# Nanobody mutations against a DUF4326 domain-containing protein

The target, a DUF4326 domain-containing protein from Cyanophyceae: MIKVSNGYIVGWDAGHYIGRAGKGKKGSALANPFKLADTSNSEERDRVIAKYRRWLWQKIQEKDAAVMAELFYLKEQAIANELNLLCFCKQPTREVACHGDVIKSCLEWMIK

The starting nanobody, numbered sequentially along its chain: EVQLVESGGGLVQAGGSLRLSCVASGIDVESSLIAWYRQPPGNERDWVATIYDGNTGYADSVKGRFTVSRDNAKNTLYLQMNSLEPEDTATYYCWDALRGIWGQGTLVTVSS

Here is the predicted structure of the unmutated complex.
């Protein structure tokens, strides 16, 4: 089972960090390179997530070494146990789209 | 059966160099995603470098100092490690991502 969770809520040791480098965290090769200017703007968020989906697909098609290594590593973790992808975005009180949702869908596709 | 056997580890002074080897059997390294990981004492395994379909990728901490390469005729990967620092001290593993197979590891100790 693959979950996407807010690391501030569940703890940063509760899974695998998928964000950019900073604040004492190593960046993930799966970090979203597209910035969200207004975190409350759902239309902008949807556009950014669509850009990320295309970007990730391109990385897979290119066989990018860092992206593919991290995807296969996470696939192995997801098969063996529950995998928790940690981001900054998810909220307990409402649906918030996140690049972690794209990664989750990608891993689920790789597992089939 | 698939096996990966690392070698070339040892004790080296800071600023020195080592070349690690990963000899594969039961797979072709040419068509595989093979990654080098390292596990520092008391820490989790960290990604170091990957070669996949001629593409290479490196962790930021090793870029410019480490080089991954392969010799398809010998079915072997190499990790050339230059300008070694004490922080590079770890057990180094090779990993076949497509089959989920880890080697046994080779210890590198960098003294100051």
């Amino acid at each position: 089972m693959i979950k996407v969770s807010n690391g501030y809520i569940v703890g940063w040791d509760a899974g695998h960090y998928i964000g950019r480098a900073g604040k004492g965290k190593k960046g993930s090769a799966l970090a979203n390179p597209f910035k969200l200017a207004d975190t409350s703007n759902s239309e902008e968020r949807d556009r950014v997530i669509a850009k990320y989906r295309r970007w990730l697909w391109q990385k897979i098609q290119e066989k990018d070494a860092a992206v593919m290594a991290e995807l296969f590593y996470l696939k192995e973790q997801a098969i063996a146990n529950e995998l928790n992808l940690l981001c900054f975005c998810k909220q307990p009180t409402r649906e918030v789209a996140c690049h972690g949702d794209v990664i989750k869908s990608c891993l689920e596709w790789m597992i089939k | 059966e698939v096996q990966l056997v690392e070698s070339g580890g040892g004790l080296v002074q800071a600023g020195g160099s080592l070349r690690l080897s990963c000899v594969a059997s039961g797979i072709d390294v040419e068509s595989s995603l093979i990654a080098w990981y390292r596990q520092p004492p008391g820490n989790e395994r960290d990604w170091v470098a990957t070669i996949y379909d001629g593409n290479t990728g490196y962790a930021d901490s090793v870029k410019g100092r480490f080089t991954v390469s392969r010799d398809n005729a010998k079915n072997t990967l190499y990790l050339q490690m230059n300008s070694l620092e004490p922080e590079d001290t770890a057990t180094y593993y090779c990993w076949d991502a497509l089959r989920g197979i880890w080697g046994q590891g080779t210890l590198v100790t960098v003294s100051s």

All structures and binding effects here are model predictions, and experiments might show otherwise.

1. With Thr50 to Phe and Asp53 to Glu, both in CDR2, does the nanobody still hold onto the target as well? No, its predicted hold is far weaker, with no reliable bound structure. In the template (the best design so far, here the starting one), Thr50 rests against target Ala65 and Ala69, and Asp53 forms a salt bridge with target Lys63. A ring may crowd the alanines, or the longer acid may misplace its charge.

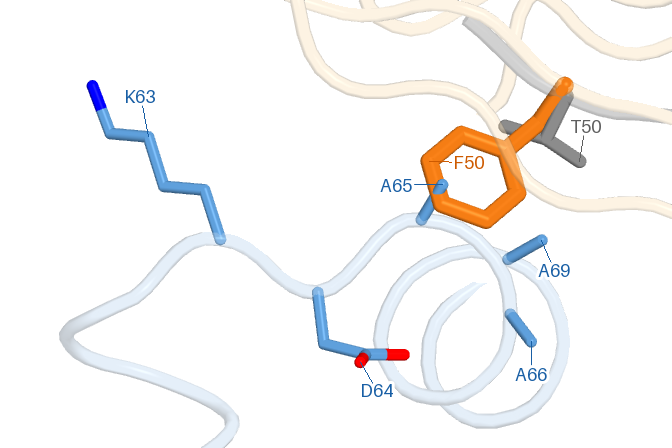
Thr50 to Phe, overlaid on the template's pose near target Ala65 and Ala69, with the old side chain gray, the new one orange and target residues blue. In every panel, a dashed line is a polar contact in that particular model; the text follows the consensus of the predictions, so the two can differ.

2. Does binding get worse or better with Leu33 to Phe, in CDR1, plus Asp53 to Glu? Much worse, the model predicts, and it cannot place this mutant with confidence. The template's Leu33 sits against a hydrophobic patch of target Met68, Ala69 and Phe72. Phenylalanine may be too bulky there, although Glu53 could also be responsible.

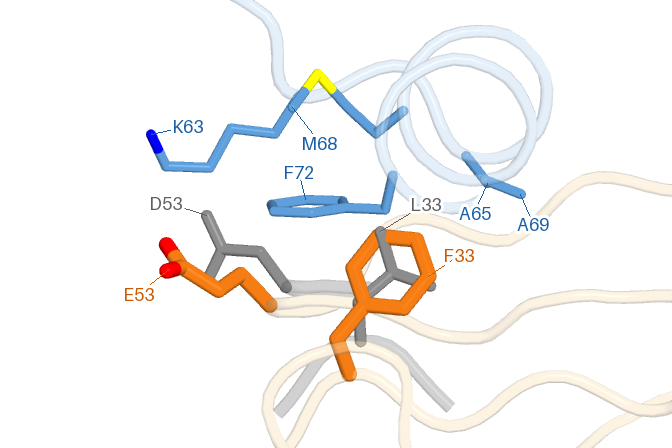
Leu33 to Phe and Asp53 to Glu, with target Lys63, Met68, Ala69 and Phe72.

3. Is binding diminished by Tyr52 to Leu, in CDR2? Yes, it is predicted to be greatly diminished. Tyr52 lies against target Lys63 and Met68, and the mutant has no dependable docked structure. Leucine offers less surface than the ring, which may matter in this template.

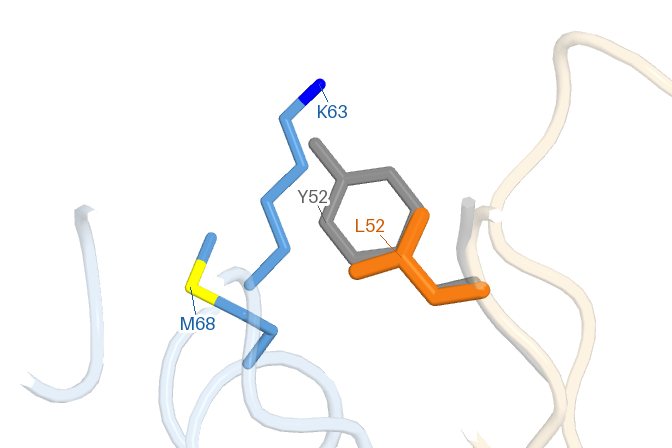
Tyr52 to Leu, beside target Lys63 and Met68.

4. Does the Thr50 to Ile mutant keep its grip? No, the computed grip is far poorer and its placement uncertain. Isoleucine branches like threonine but is larger and has no hydroxyl. Either difference could spoil the fit against target Ala65 and Ala69.

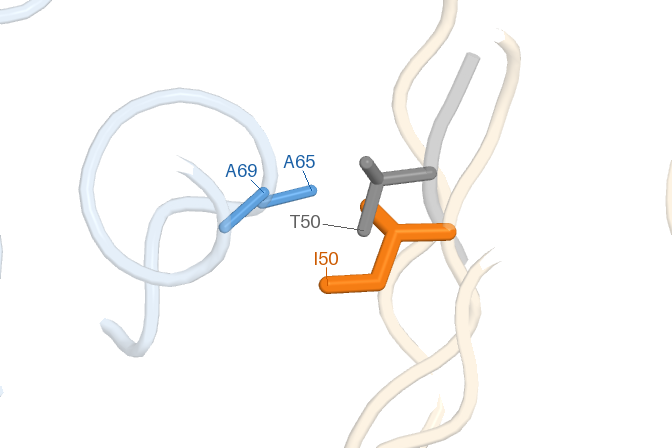
Thr50 to Ile, beside target Ala65 and Ala69.

5. Is binding worse or better with Leu33 to Tyr? Much worse, by prediction, with no convincing complex. This mutation comes alone, so the loss belongs to position 33. A rigid ring with a polar tip probably fits target Met68, Ala69 and Phe72 less well than leucine does.

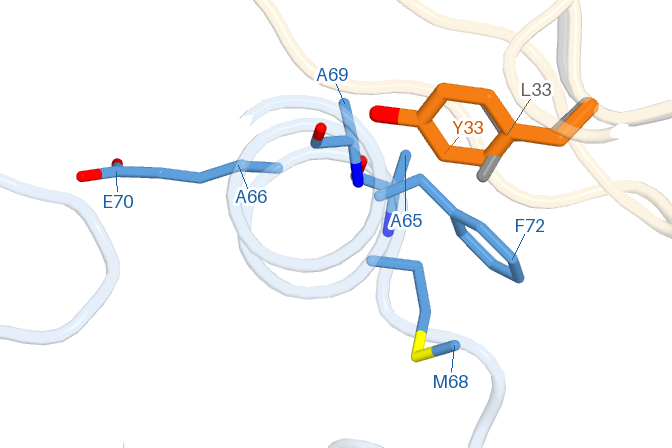
Leu33 to Tyr, overlaid on the template's pose near target Met68, Ala69 and Phe72.

6. Does Tyr52 to Phe diminish binding? Yes, sharply in the model, which settles on no binding arrangement. Only a hydroxyl is removed, and the template shows no hydrogen bond from it to the target. Tyr52's packing against target Lys63 and Met68 does not explain so large a loss.

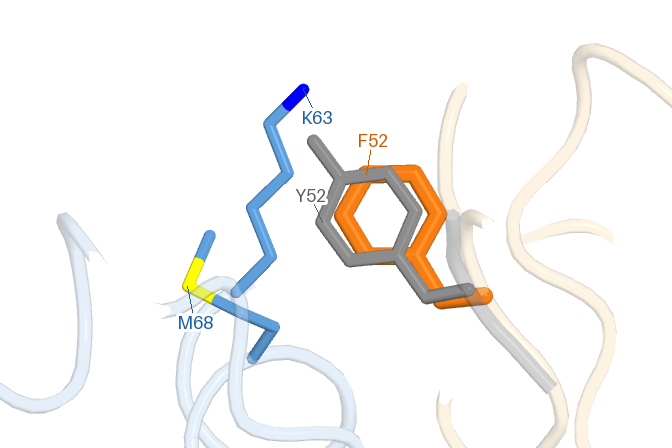
Tyr52 to Phe, beside target Lys63 and Met68.

7. Does the Thr50 to Met mutant hold on as well as the template? No, it is expected to hold far less well, and its position on the target is unresolved. Methionine is flexible, but that apparently cannot make up for extra length or a missing hydroxyl beside target Ala65 and Ala69.

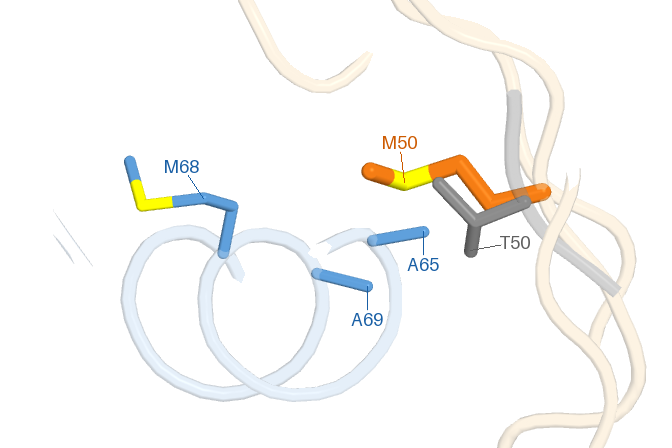
Thr50 to Met, with target Ala65, Met68 and Ala69.

8. Which way does binding move with Thr50 to Asp plus Leu98 to Pro, in CDR3? Steeply downward in the prediction, leaving no trustworthy complex. Aspartate would bring a charge against the target's nonpolar Ala65 and Ala69. Proline constrains the loop and replaces a leucine that leans on target Phe72. Either could be costly.

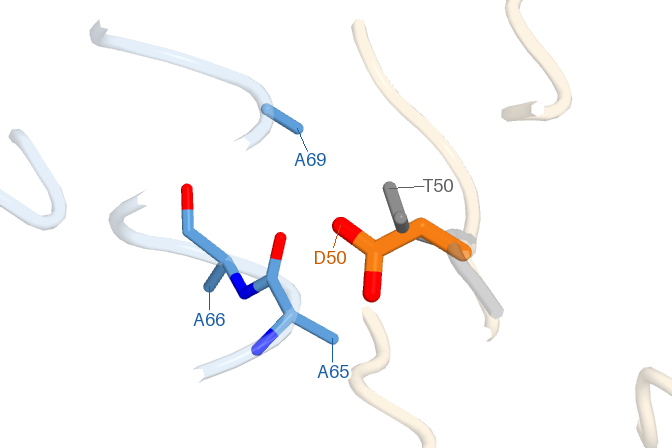
Thr50 to Asp, overlaid on the template's pose near target Ala65, Ala66 and Ala69.

9. Is binding diminished by Asn55 to Thr with Gly57 to Phe, both in CDR2? Yes, the predicted loss is large, and no clear docking emerges. Asn55 hydrogen bonds to the backbone of target Glu62 and Lys63, which the shorter threonine may not reach. Gly57 only grazes target Ala65, and a ring there might collide with it or reshape the loop.

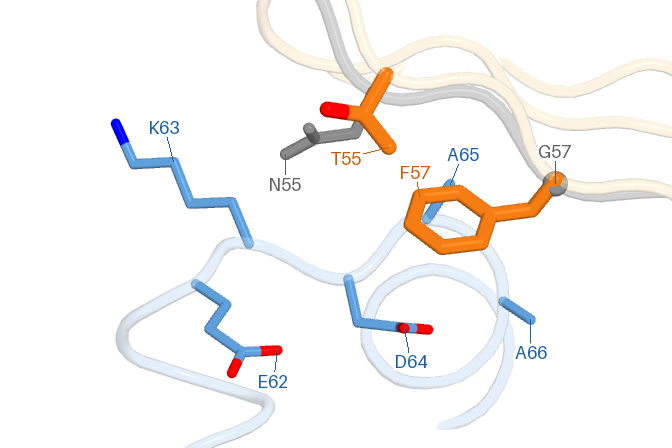
Asn55 to Thr and Gly57 to Phe, overlaid on the template's pose near target Glu62, Lys63 and Ala65.

10. With Leu33 to Val and Asn55 to Tyr, does the nanobody hold on as before? No, its modelled hold is much weaker and its orientation doubtful. Valine may fall short of target Met68, Ala69 and Phe72, while tyrosine removes the amide that bonds to the target's backbone. The two effects cannot be separated.

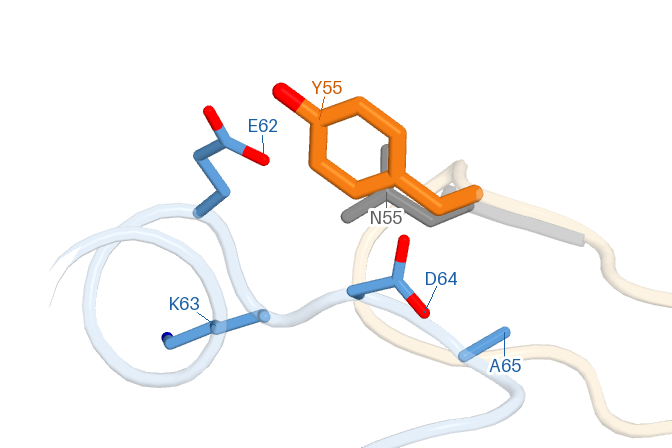
Asn55 to Tyr, overlaid on the template's pose near target Glu62 and Lys63.

11. Is binding worse or better with Leu33 to Gly plus Thr56 to Pro, in CDR2? Far worse, as computed, with no credible bound structure. Glycine leaves no side chain to cover target Met68, Ala69 and Phe72. Thr56 merely brushes target Ala65, but proline could distort the loop beside the nanobody's Asn55, so either mutation may contribute.

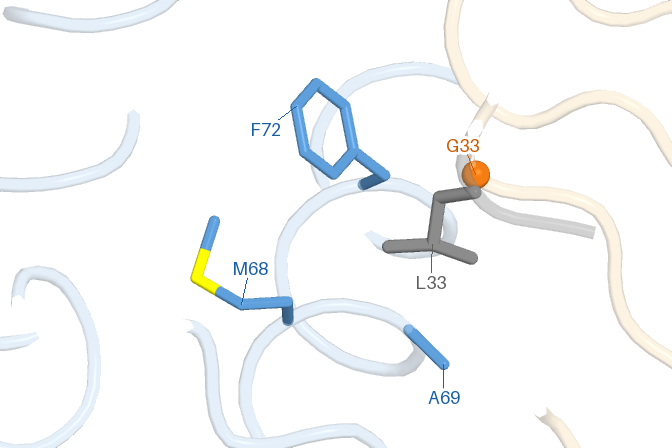
Leu33 to Gly, overlaid on the template's pose near target Met68, Ala69 and Phe72.

12. Does Asp53 to Leu diminish binding? Yes, predicted binding is diminished, though less severely than in the preceding mutants. Leu53 still rests against target Lys63, but the salt bridge is gone. This suggests that the charge supplies something nonpolar contact cannot replace.

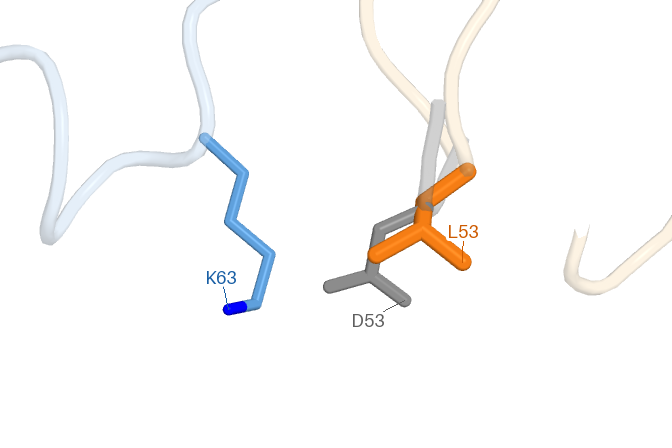
Asp53 to Leu, beside target Lys63.

13. Does the Ala97 to Ile mutant, altered in CDR3, hold on just as well? No, it is predicted to hold far less well, and cannot be placed reliably. Ala97 already meets target Phe72 with a single methyl group, so there may be no room for a larger, branched side chain.

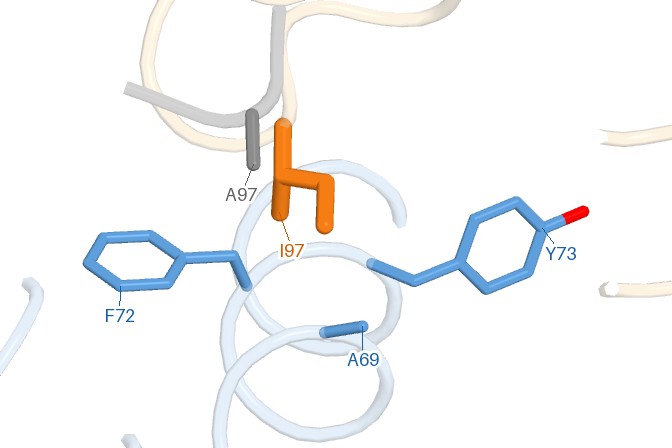
Ala97 to Ile, overlaid on the template's pose near target Ala69, Phe72 and Tyr73.

14. Does binding get worse or better with Thr50 to Leu? Much worse in the model, again without a settled complex. Leucine moves the branch farther out than isoleucine does, yet fares similarly. Added hydrophobic bulk seems not to suit target Ala65 and Ala69.

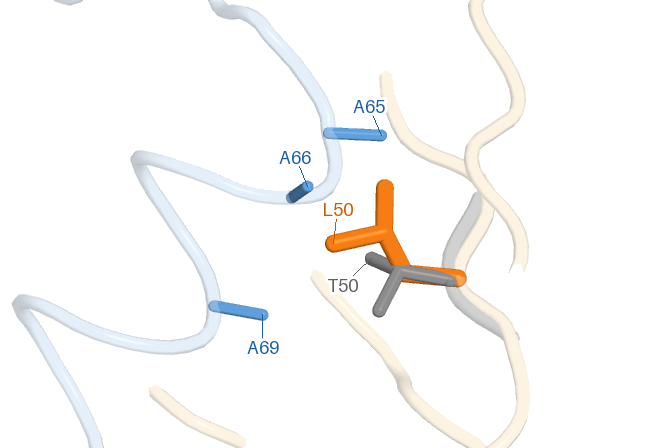
Thr50 to Leu, overlaid on the template's pose near target Ala65, Ala66 and Ala69.

15. Is binding diminished by Thr50 to Val? Yes, predicted binding falls steeply, and the docking is uncertain. Valine is nearly threonine's size, so bulk alone cannot account for the losses here. Every replacement tried lacks the hydroxyl, which may therefore matter, although the contacts with target Ala65 and Ala69 do not show why.

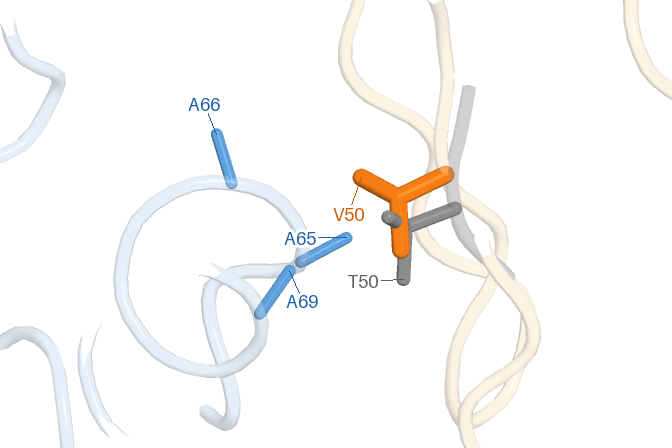
Thr50 to Val, beside target Ala65, Ala66 and Ala69.

16. With Tyr52 to Leu and Leu98 to Tyr, does the nanobody still hold on as well? Yes, and even better, the model predicts, so this mutant becomes the template. Leu52 keeps the contacts with target Lys63 and Met68, and Tyr98 keeps the one with target Phe72. In the framework, Trp47 gains contact with target Ala69, and Trp102 gains a hydrogen bond to target Glu76. Since Leu52 alone fared badly, Tyr98 appears to compensate, perhaps by pairing its ring with the target's Phe72. Tyr98 is not tested alone, so whether Leu52 helps is unknown.

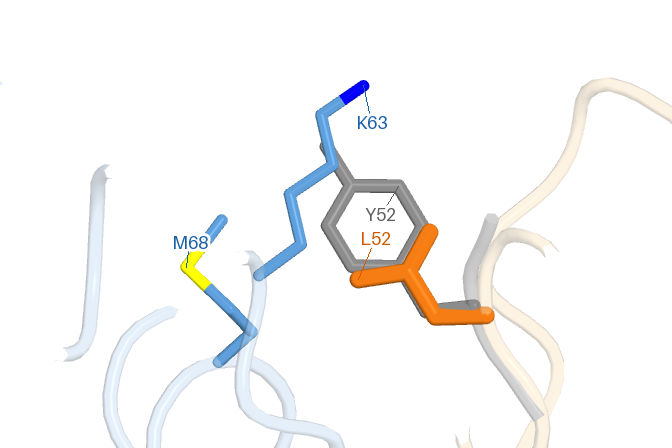
Tyr52 to Leu, beside target Lys63 and Met68.

17. Is binding worse or better with Ile34 to Leu, in CDR1? Better, by prediction, and this mutation joins Leu52 and Tyr98 in the template. Neither side chain makes lasting contact with the target, so contacts do not explain the gain. Altered packing within the nanobody might position its neighboring Leu33 more favorably.

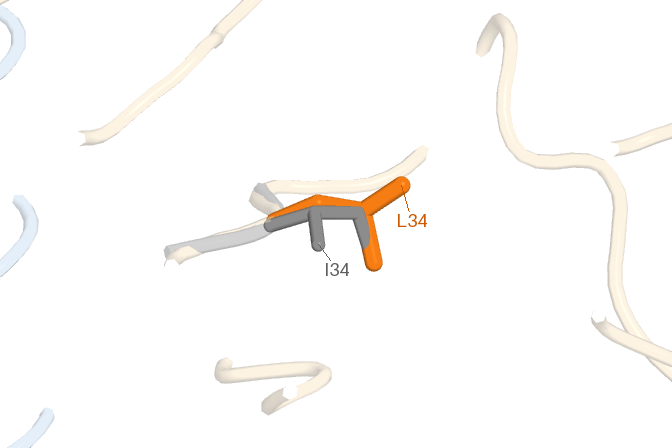
Ile34 to Leu, with no target residue close enough to be drawn.

18. Is binding diminished by Asp53 to Asn with Thr56 to Arg? Yes, greatly in the prediction, so the template stands. Neutral Asn53 loses the salt bridge and hardly reaches target Lys63, while Arg56, like the threonine, only skims target Ala65. The nanobody's Asp46 gains packing against target Lys26, but Leu33 loses target Ala69, Trp95 loses its packing against target Glu76, and Trp102 loses its hydrogen bond there. The missing charge fits the Leu53 result, though Arg56 may share the blame.

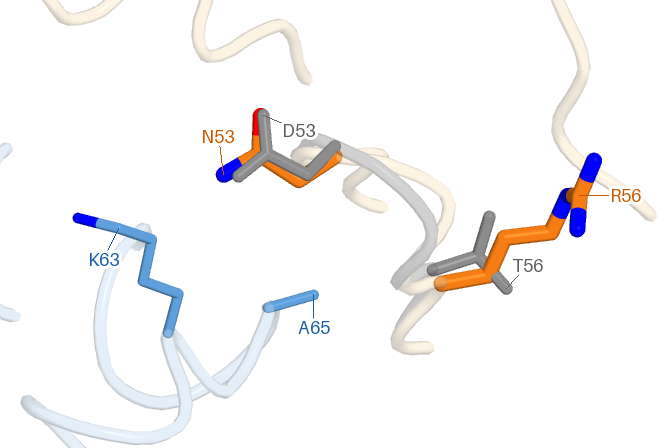
Asp53 to Asn and Thr56 to Arg, with target Lys63 and Ala65.

The best design carries Ile34 to Leu, Tyr52 to Leu and Leu98 to Tyr. It has a confidently modelled interface and is predicted to bind far better than the starting nanobody: EVQLVESGGGLVQAGGSLRLSCVASGIDVESSLLAWYRQPPGNERDWVATILDGNTGYADSVKGRFTVSRDNAKNTLYLQMNSLEPEDTATYYCWDAYRGIWGQGTLVTVSS

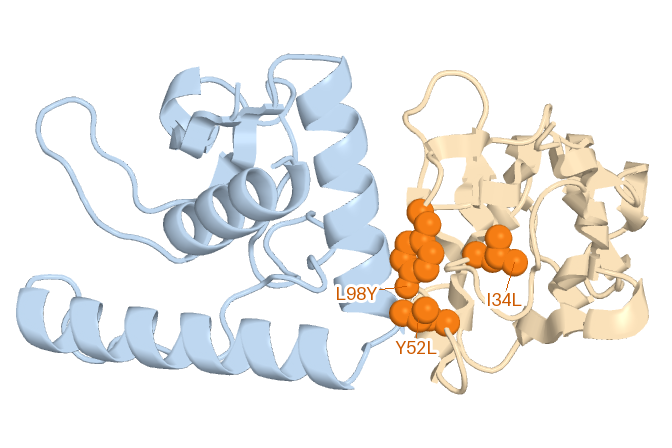
The final complex, with the target pale blue, the nanobody pale orange and the side chains that differ from the start as orange spheres.

The predictions favor a close fit to the target's nonpolar helical surface. Nanobody Leu33 covers target Met68, Ala69 and Phe72, Thr50 meets target Ala65 and Ala69, and small Ala97 lies against target Phe72. Tyr98, also against that ring, is favored together with Leu52, as is Leu34 away from the interface. Nanobody Tyr37, Trp95 and Trp102 surround target Tyr73, and Trp47 meets target Ala66, though none of these four is varied.

Polar contacts border this surface: nanobody Asp53 pairs with target Lys63, Asp46 with target Lys26, Asn55 with the backbone of target Glu62 and Lys63, and Trp95 and Trp102 with target Glu76. The predictions argue against replacing the nanobody's Thr50, putting a ring at 33, enlarging Ala97, removing the charge at 53, or changing Tyr52 on its own.